Nanobody design against a Bacillaceae lipoyl-binding domain-containing protein

Target, a lipoyl-binding domain-containing protein from Bacillaceae: MMEYEVFPKRWGNGQIITSPVKGSVVCIRVETGGKVLEQELIVMIREERGNVKQILTGTNGIVDKVSVKVGDKVVRGDVLLFIKEVL

Starting nanobody, numbered sequentially along the chain: QVQLQESGGGLVQAGESLRLSCAASGGTSSIIAMGWFRQAPGKEREFVASITWSTGRTYAMDFVKGRFTISRDNSKNTLYLQMNSLKPEDTAVYYCAALAADVNYYGGGYFGYWGQGTQVTVSS

This is the structural model for those sequences.
């Protein structure tokens, strides 16, 4: 089962993307310094049930930092990456 | 409802240290993560550092790396920010914030609870 999360826009301070679920990082579609567009797929996380949660950005920007790698175990609230908004 | 109260701010000289505290009360069992943000005069609020409450895993922005350390004491529901080697550029109001399960959760972009802020002023 594929599920989507779209992170809400933030007040000009960039976007801090955290994991909404416990699972394993199975795909990272971005890299530090790369551009992202609103609703772009950035990370995929496999839950313990086997469902894959696809994480989309809610903003346009530049990836400031990627805090995880494929294979990492995460829990709800762990930081995945930072996006600096582009005006 | 989570309530947050910061303390430990003040006036210091460049190169000195300060330790900020944030006491959390009410609904604290719903806390997923806590963090520090800051806002300098005339600037937008910016993220400083956060900690995942269940694991203690920390994240910090590069501009404070090596100088600031975020930590927590679960038994006291208290968040800390140790600020070393302070620079005039660190002058700001520092806010404690919490990401809690009792609001709509869509990742770390939505810290729903905020303290009143504590002023840190670093003179040269």
């Amino acid at each position: 089962m594929m599920e989507y999360e779209v992170f809400p826009k933030r007040w000009g301070n960039g976007q801090i993307i955290t994991s909404p679920v416990k699972g394993s990082v199975v795909c990272i579609r971005v890299e530090t310094g790369g551009k992202v567009l609103e609703q772009e797929l950035i990370v995929m996380i496999r839950e313990e049930r086997g469902n894959v949660k696809q994480i989309l950005t809610g903003t346009n920007g530049i990836v400031d930092k990627v805090s995880v790698k494929v294979g990492d175990k995460v829990v709800r609230g762990d930081v995945l990456l930072f996006i600096k908004e582009v005006l | 409802q989570v309530q947050l109260q910061e303390s430990g701010g003040g006036l210091v000289q460049a190169g000195e240290s300060l330790r900020l505290s944030c006491a959390a009360s009410g609904g604290t069992s719903s806390i997923i993560a806590m963090g520090w943000f800051r806002q300098a005069p005339g600037k937008e609020r910016e993220f400083v550092a956060s900690i995942t409450w269940s694991t203690g895993r920390t994240y910090a922005m590069d501009f404070v790396k090596g100088r600031f350390t975020i930590s927590r004491d679960n038994s006291k529901n208290t968040l800390y920010l140790q600020m070393n080697s302070l620079k005039p550029e660190d002058t700001a109001v520092y806010y404690c914030a919490a990401l809690a399960a009792d609001v709509n959760y869509y990742g770390g972009g939505y810290f729903g609870y905020w303290g009143q802020g504590t002023q840190v002023t670093v003179s040269s």

All structures and outcomes here are computed, and none has been measured.

1. Tyr59Glu + Tyr105Phe. The binder's CDR2 Tyr59 lies against target Ser67, Asp78 and Val79, hydrogen-bonding to the Val79 backbone. CDR3 Tyr105 hydrogen-bonds to target Thr18 and rests on Arg76. The predicted interaction is neither stronger nor weaker, so the start remains the incumbent. Glu59 pairs with target Lys65, hydrogen-bonds to Ser67 and touches Val79 and Phe82, while Phe105 keeps only Arg76. The new polar contacts may offset the lost ones.

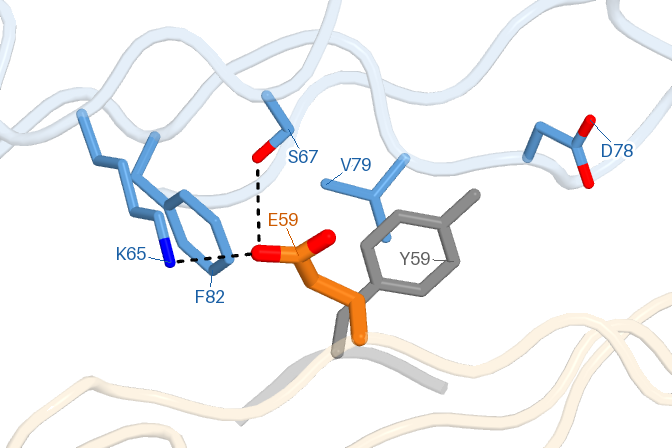
Tyr59Glu near target Lys65, Ser67 and Val79, with the old side chain gray, the new one orange and target residues blue. Dashes in these pictures mark polar contacts in a single prediction; the description keeps to bonds found in a majority of the models.

2. Ser54Lys + Tyr106Trp. CDR2 Ser54 grazes target Val75, and CDR3 Tyr106 brushes target Glu5 and Pro8. The pair weakens the predicted association and is dropped. The mutant has no reliable placement, and such faint original contacts do not explain why.

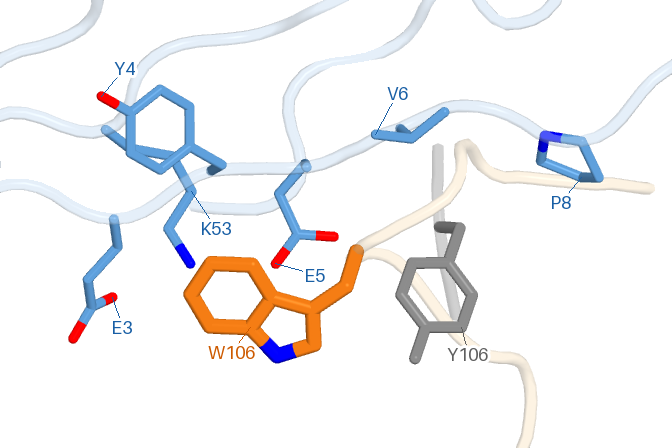
Tyr106Trp near target Glu5 and Pro8, with the mutant overlaid on the earlier pose.

3. Thr52Leu. The binder's Thr52, in CDR2, hydrogen-bonds to target Asp78. The mutant is predicted to bind more loosely than the incumbent and is set aside. Its position on the target is uncertain, but leucine has no hydroxyl to offer the carboxylate, which is a likely cause.

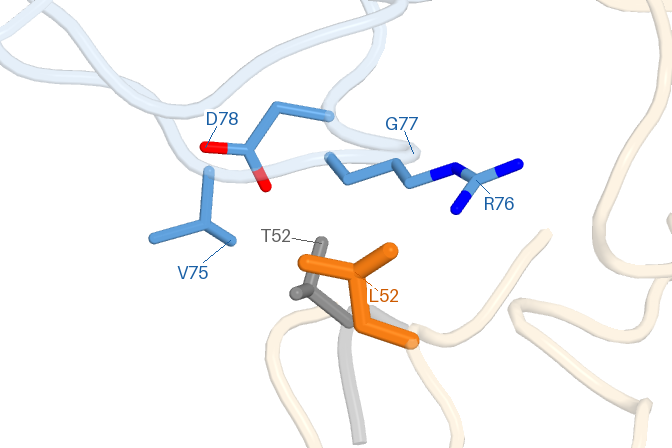
Thr52Leu beside target Gly77 and Asp78.

4. Ser50Asp + Tyr106Gln. CDR2 Ser50 just reaches target Val79, and Tyr106 skims target Glu5 and Pro8. These edits make the modelled interaction weaker and are not kept. No dependable pose emerges. A carboxylate may be unwelcome beside the nonpolar valine, though the Tyr106 edit could equally be responsible.

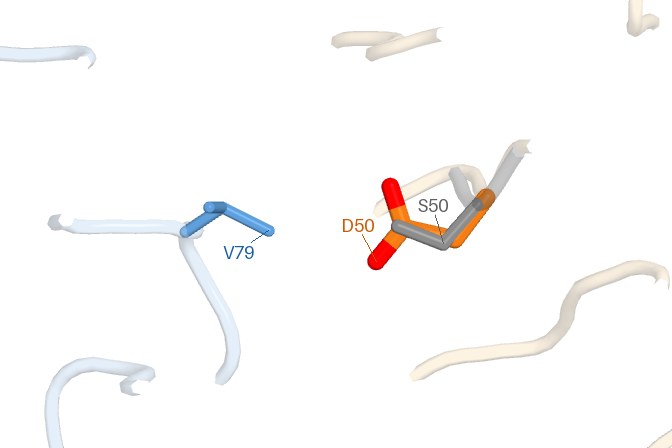
Ser50Asp near target Val79, with the mutant overlaid on the earlier pose.

5. Gly108Arg + Phe111Tyr. In CDR3, the Gly108 backbone hydrogen-bonds to target Thr18, while Phe111 has no lasting contact. The predicted association is essentially unaltered, and the incumbent stays. Arg108 forms a salt bridge with target Glu5 in place of the Thr18 bond, and Tyr111 grazes Ile16. This looks like an even trade of polar contacts.

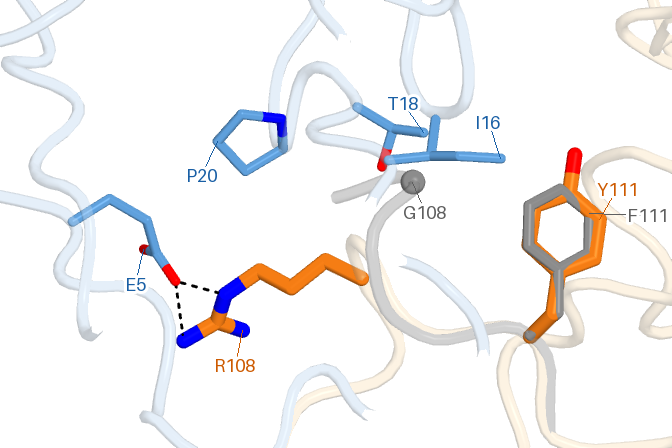
Gly108Arg + Phe111Tyr near target Glu5, Ile16 and Thr18, with the old binder overlaid on the new pose.

6. Ala33Gln + Thr52Gln. CDR1 Ala33 sits lightly against target Gly77, and Thr52 hydrogen-bonds to target Asp78. Binding is expected to be looser, so the pair is discarded. The model cannot place this mutant convincingly. Glutamine can donate hydrogen bonds, but either longer side chain may crowd this target loop.

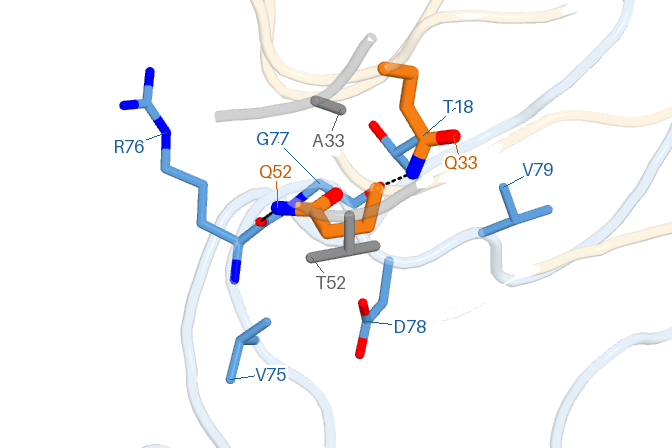
Ala33Gln + Thr52Gln beside target Gly77 and Asp78.

7. Leu99Glu + Tyr110Thr. Both CDR3 residues make marginal contact, Leu99 with target Thr18 and Tyr110 with target Arg10. The edits make the predicted interaction stronger, and this mutant becomes the incumbent. The pose shifts: Glu99 hydrogen-bonds to target Thr18, and Thr110 brushes Pro8, Trp11, Ile16 and Thr18. Binder Ile32 and Ala33 settle onto target Gly77, while framework Phe37 leaves target Ile16. The new hydrogen bond and the reduced bulk at 110 could each contribute.

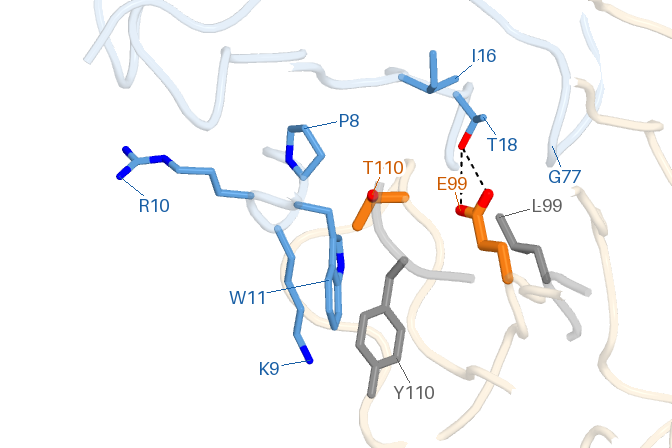
Leu99Glu + Tyr110Thr near target Arg10, Trp11, Ile16 and Thr18.

8. Glu99Lys. The binder's Glu99 accepts a hydrogen bond from target Thr18. Reversing its charge weakens the computed association, so glutamate stays. The mutant's pose is unresolved. Lysine cannot accept that bond, and its positive charge may sit poorly on a surface that includes target Arg76.

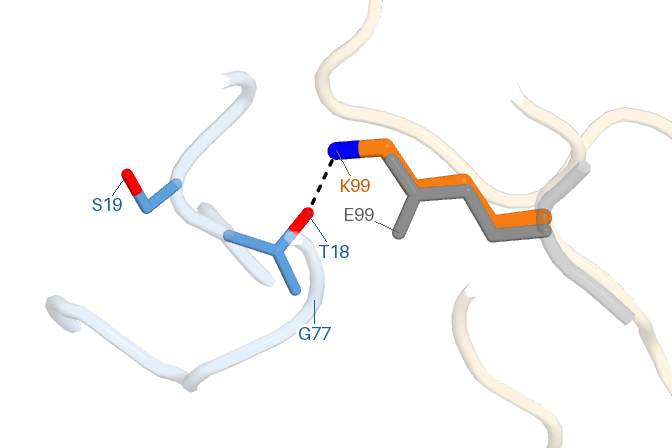
Glu99Lys near target Thr18 and Gly77.

9. Tyr59Ile + Gly109His. Binder Tyr59 covers target Asp78 and Val79 and bonds to the Val79 backbone. In CDR3, the Gly109 backbone hydrogen-bonds to target Thr18. Predicted binding is far looser, and the incumbent stands. No trustworthy pose is found. Isoleucine offers no polar substitute for tyrosine, and histidine may obstruct the close approach that glycine allows; either could account for the loss.

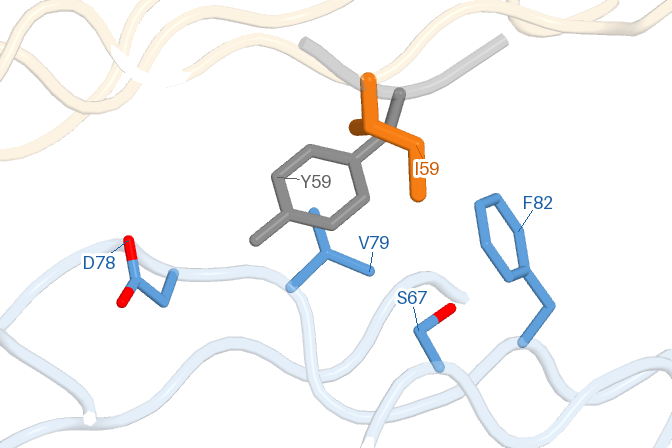
Tyr59Ile beside target Ser67, Asp78 and Val79.

10. Thr52Ile. Binder Thr52 now nestles against target Gly77 and Asp78, hydrogen-bonding to the backbone of the former and to the latter's carboxylate. The edit makes the predicted interaction much weaker and is rejected. The mutant cannot be reliably positioned. Isoleucine keeps threonine's branching but replaces the hydroxyl with a larger nonpolar group. Together with the leucine and glutamine mutants, this suggests a need for a short polar side chain.

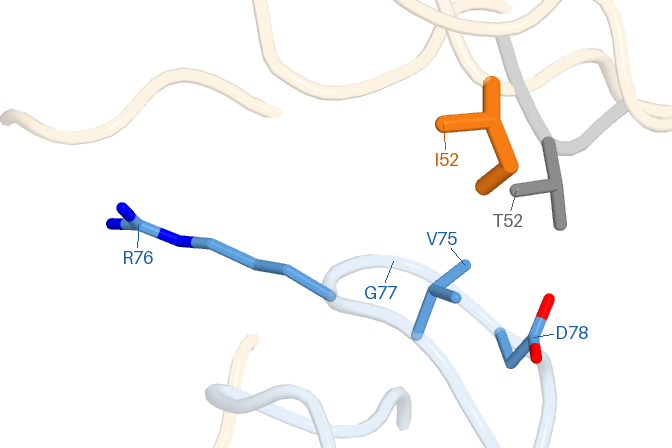
Thr52Ile beside target Gly77 and Asp78.

11. Arg57Pro + Glu99Ala. CDR2 Arg57 lies against target Asp78 in a salt bridge, and Glu99 bonds to target Thr18. The pair greatly weakens the modelled association and is dropped. There is no credible pose to inspect. Neither replacement can make the original polar contact, and proline may also distort CDR2, but their shares cannot be separated.

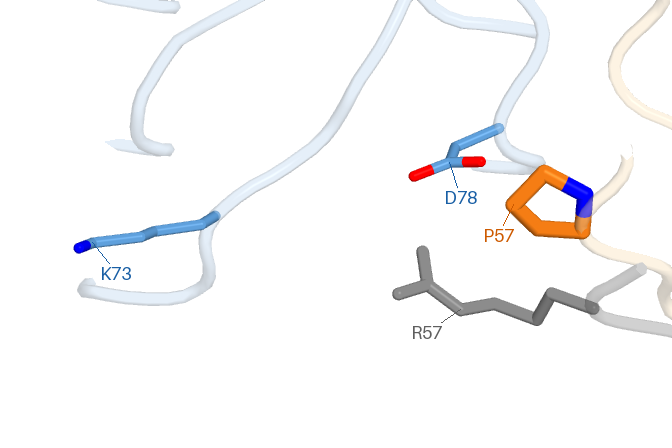
Arg57Pro near target Lys73 and Asp78.

12. Ser50Val. Binder Ser50 makes only faint contact with target Val79. The mutant is predicted to bind far more loosely, so serine stays. Its placement is uncertain, and the faint contact does little to explain so large a loss. Given the earlier aspartate mutant, there may be room here only for a very small residue.

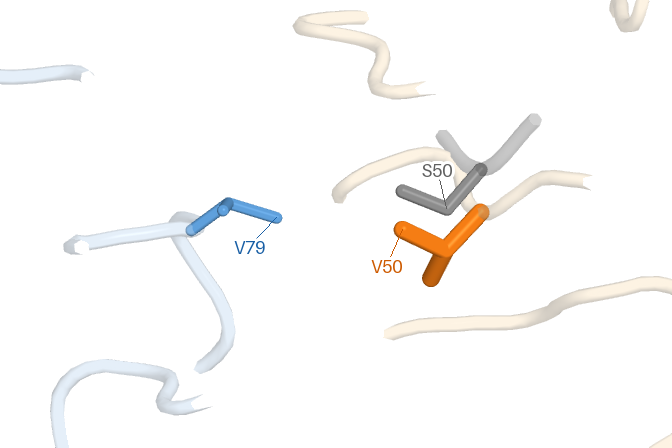
Ser50Val beside target Val79.

13. Tyr59Asn + Gly108Trp. Binder Tyr59 contacts target Asp78 and Val79, including the backbone bond, while Gly108 now only grazes target Pro8. The edits make the computed interaction weaker and are not kept. Asn59 bonds to target Ser67 and touches Val79, Trp108 skims Val6, Phe7 and Pro8, and binder Phe37 regains target Ile16. Asparagine loses tyrosine's backbone bond without the Lys65 salt bridge that glutamate made, which may matter, though the tryptophan could also be costly.

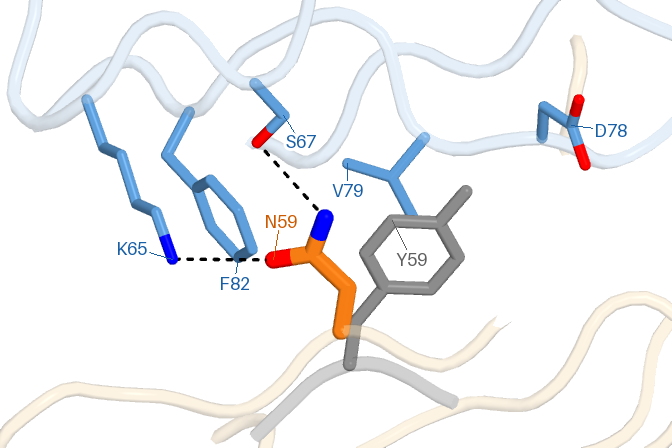
Tyr59Asn near target Lys65, Ser67 and Val79.

14. Ile32Gly + Ala101Ser. CDR1 Ile32 rests on target Arg76 and Gly77, and CDR3 Ala101 brushes that arginine. The pair strengthens the predicted association, giving a new incumbent. Both new residues make only light contact, but the pose shifts. The binder's Ser30 backbone bonds to target Arg76, Glu99 exchanges target Thr18 for a salt bridge with Arg76, and Phe37 meets target Ile16. Removing bulk may let the loops gather around the arginine, although neither edit is tested alone.

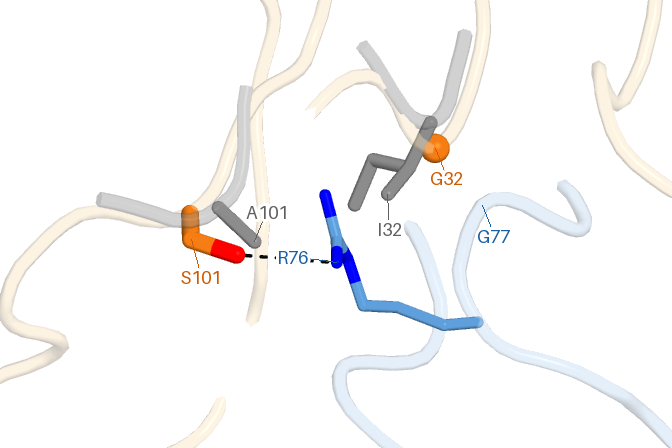
Ile32Gly + Ala101Ser beside target Arg76 and Gly77.

15. Tyr105Arg. Binder Tyr105 has no persistent target contact in this pose. Binding is expected to be on par with the incumbent, which is retained. Arg105 grazes target Gln39. Elsewhere, binder Arg45 and Arg57 gain packing on target Trp11 and Asp78 respectively, while binder Met61 leaves target Phe82. These small changes appear to cancel.

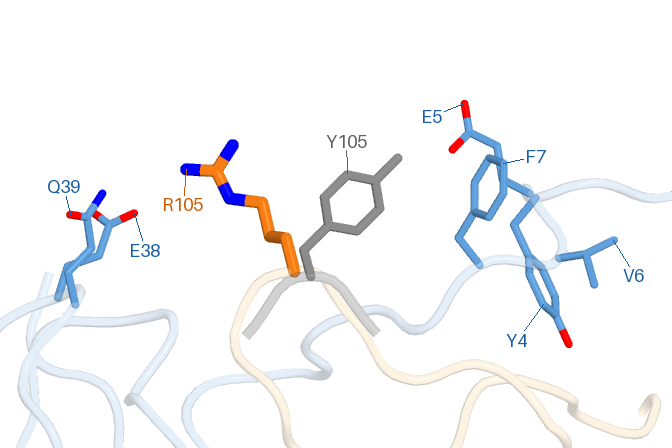
Tyr105Arg near target Glu38 and Gln39.

16. Gly32Pro + Thr55Tyr. Binder Gly32 lightly touches target Arg76 and Gly77, and CDR2 Thr55 skims target Val75 and Asp78. The edits make the predicted interaction much weaker and are discarded. Pro32 meets target Arg76, Tyr55 lies on Lys22 and Val75, and the pose shifts. Binder Thr52 and Arg57 gain packing, but Thr52 loses its bond to target Asp78, and Tyr59 loses both its Asp78 contact and its bond to the Val79 backbone. Either edit may push CDR2 out of register, and extra packing seems not to compensate.

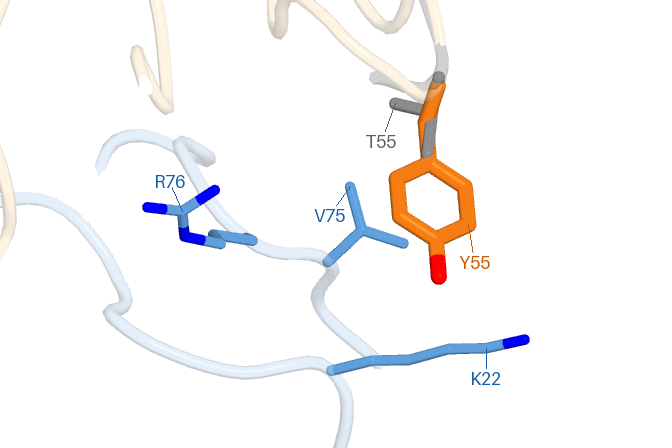
Thr55Tyr near target Lys22 and Val75, with the old binder overlaid on the new pose.

17. Thr55Ile. Binder Thr55 sits at the edge of target Val75 and Asp78. The edit strengthens the computed association and is carried forward. Ile55 packs against target Val75, and binder Arg57 gains packing on target Asp78, though Met61 leaves target Phe82. Unlike Thr52, this threonine has no hydrogen bond to the target to lose, so a compact hydrophobic replacement probably suits the neighboring valine.

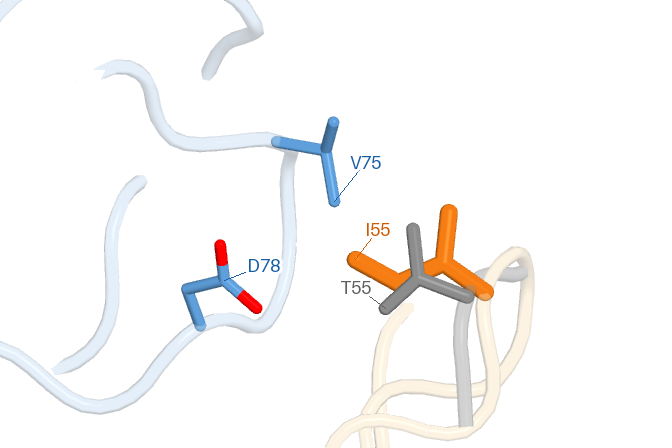
Thr55Ile beside target Val75 and Asp78.

The best design carries Ile32Gly + Thr55Ile + Leu99Glu + Ala101Ser + Tyr110Thr. It is predicted to bind far better than the start, with moderate confidence in the modelled interface.

Final sequence: QVQLQESGGGLVQAGESLRLSCAASGGTSSIGAMGWFRQAPGKEREFVASITWSIGRTYAMDFVKGRFTISRDNSKNTLYLQMNSLKPEDTAVYYCAAEASDVNYYGGGTFGYWGQGTQVTVSS

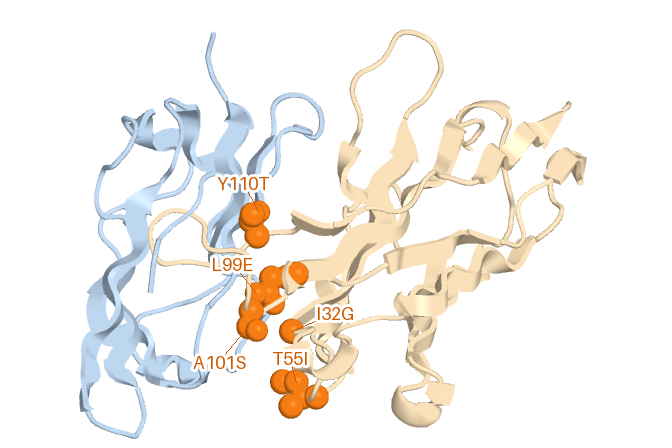
The final complex, with the target pale blue, the binder pale orange and side chains that differ from the start as orange spheres.

The predictions favor a binder that grips the target's Val75 to Val79 stretch. That means a short hydroxyl side chain at binder position 52 and arginine at 57 for target Asp78, a compact hydrophobe at 55 for Val75, and an acid at 99 for Arg76. Tyrosine at 59 bonds to the Val79 backbone, although glutamate was tolerated in a paired edit. Small residues at binder positions 32 and 33 appear to let the CDR1 backbone at 30 and 31 reach target Arg76.

The final model also favors aromatic cover for target Trp11, Ile16 and Phe82, shared among binder Phe37, Phe47, Phe111 and Trp114. Binder Gly109 and Thr110 hydrogen-bond along the target strand from Gln15 to Thr18, while Tyr105 and Tyr106 lie against target Leu56 to Gly58, with Tyr106 also bonding to Glu38. These contacts are less well tested, and those of the tyrosines differ from earlier poses.

The predictions argue against larger or nonpolar residues at binder position 52, valine at 50 and lysine at 99. Proline at 32 or 57 and bulky rings at 55 or 109 are also suspect, though each appeared only in a paired edit. Added packing is favored when it leaves the hydrogen bonds to target Asp78 and Val79 intact.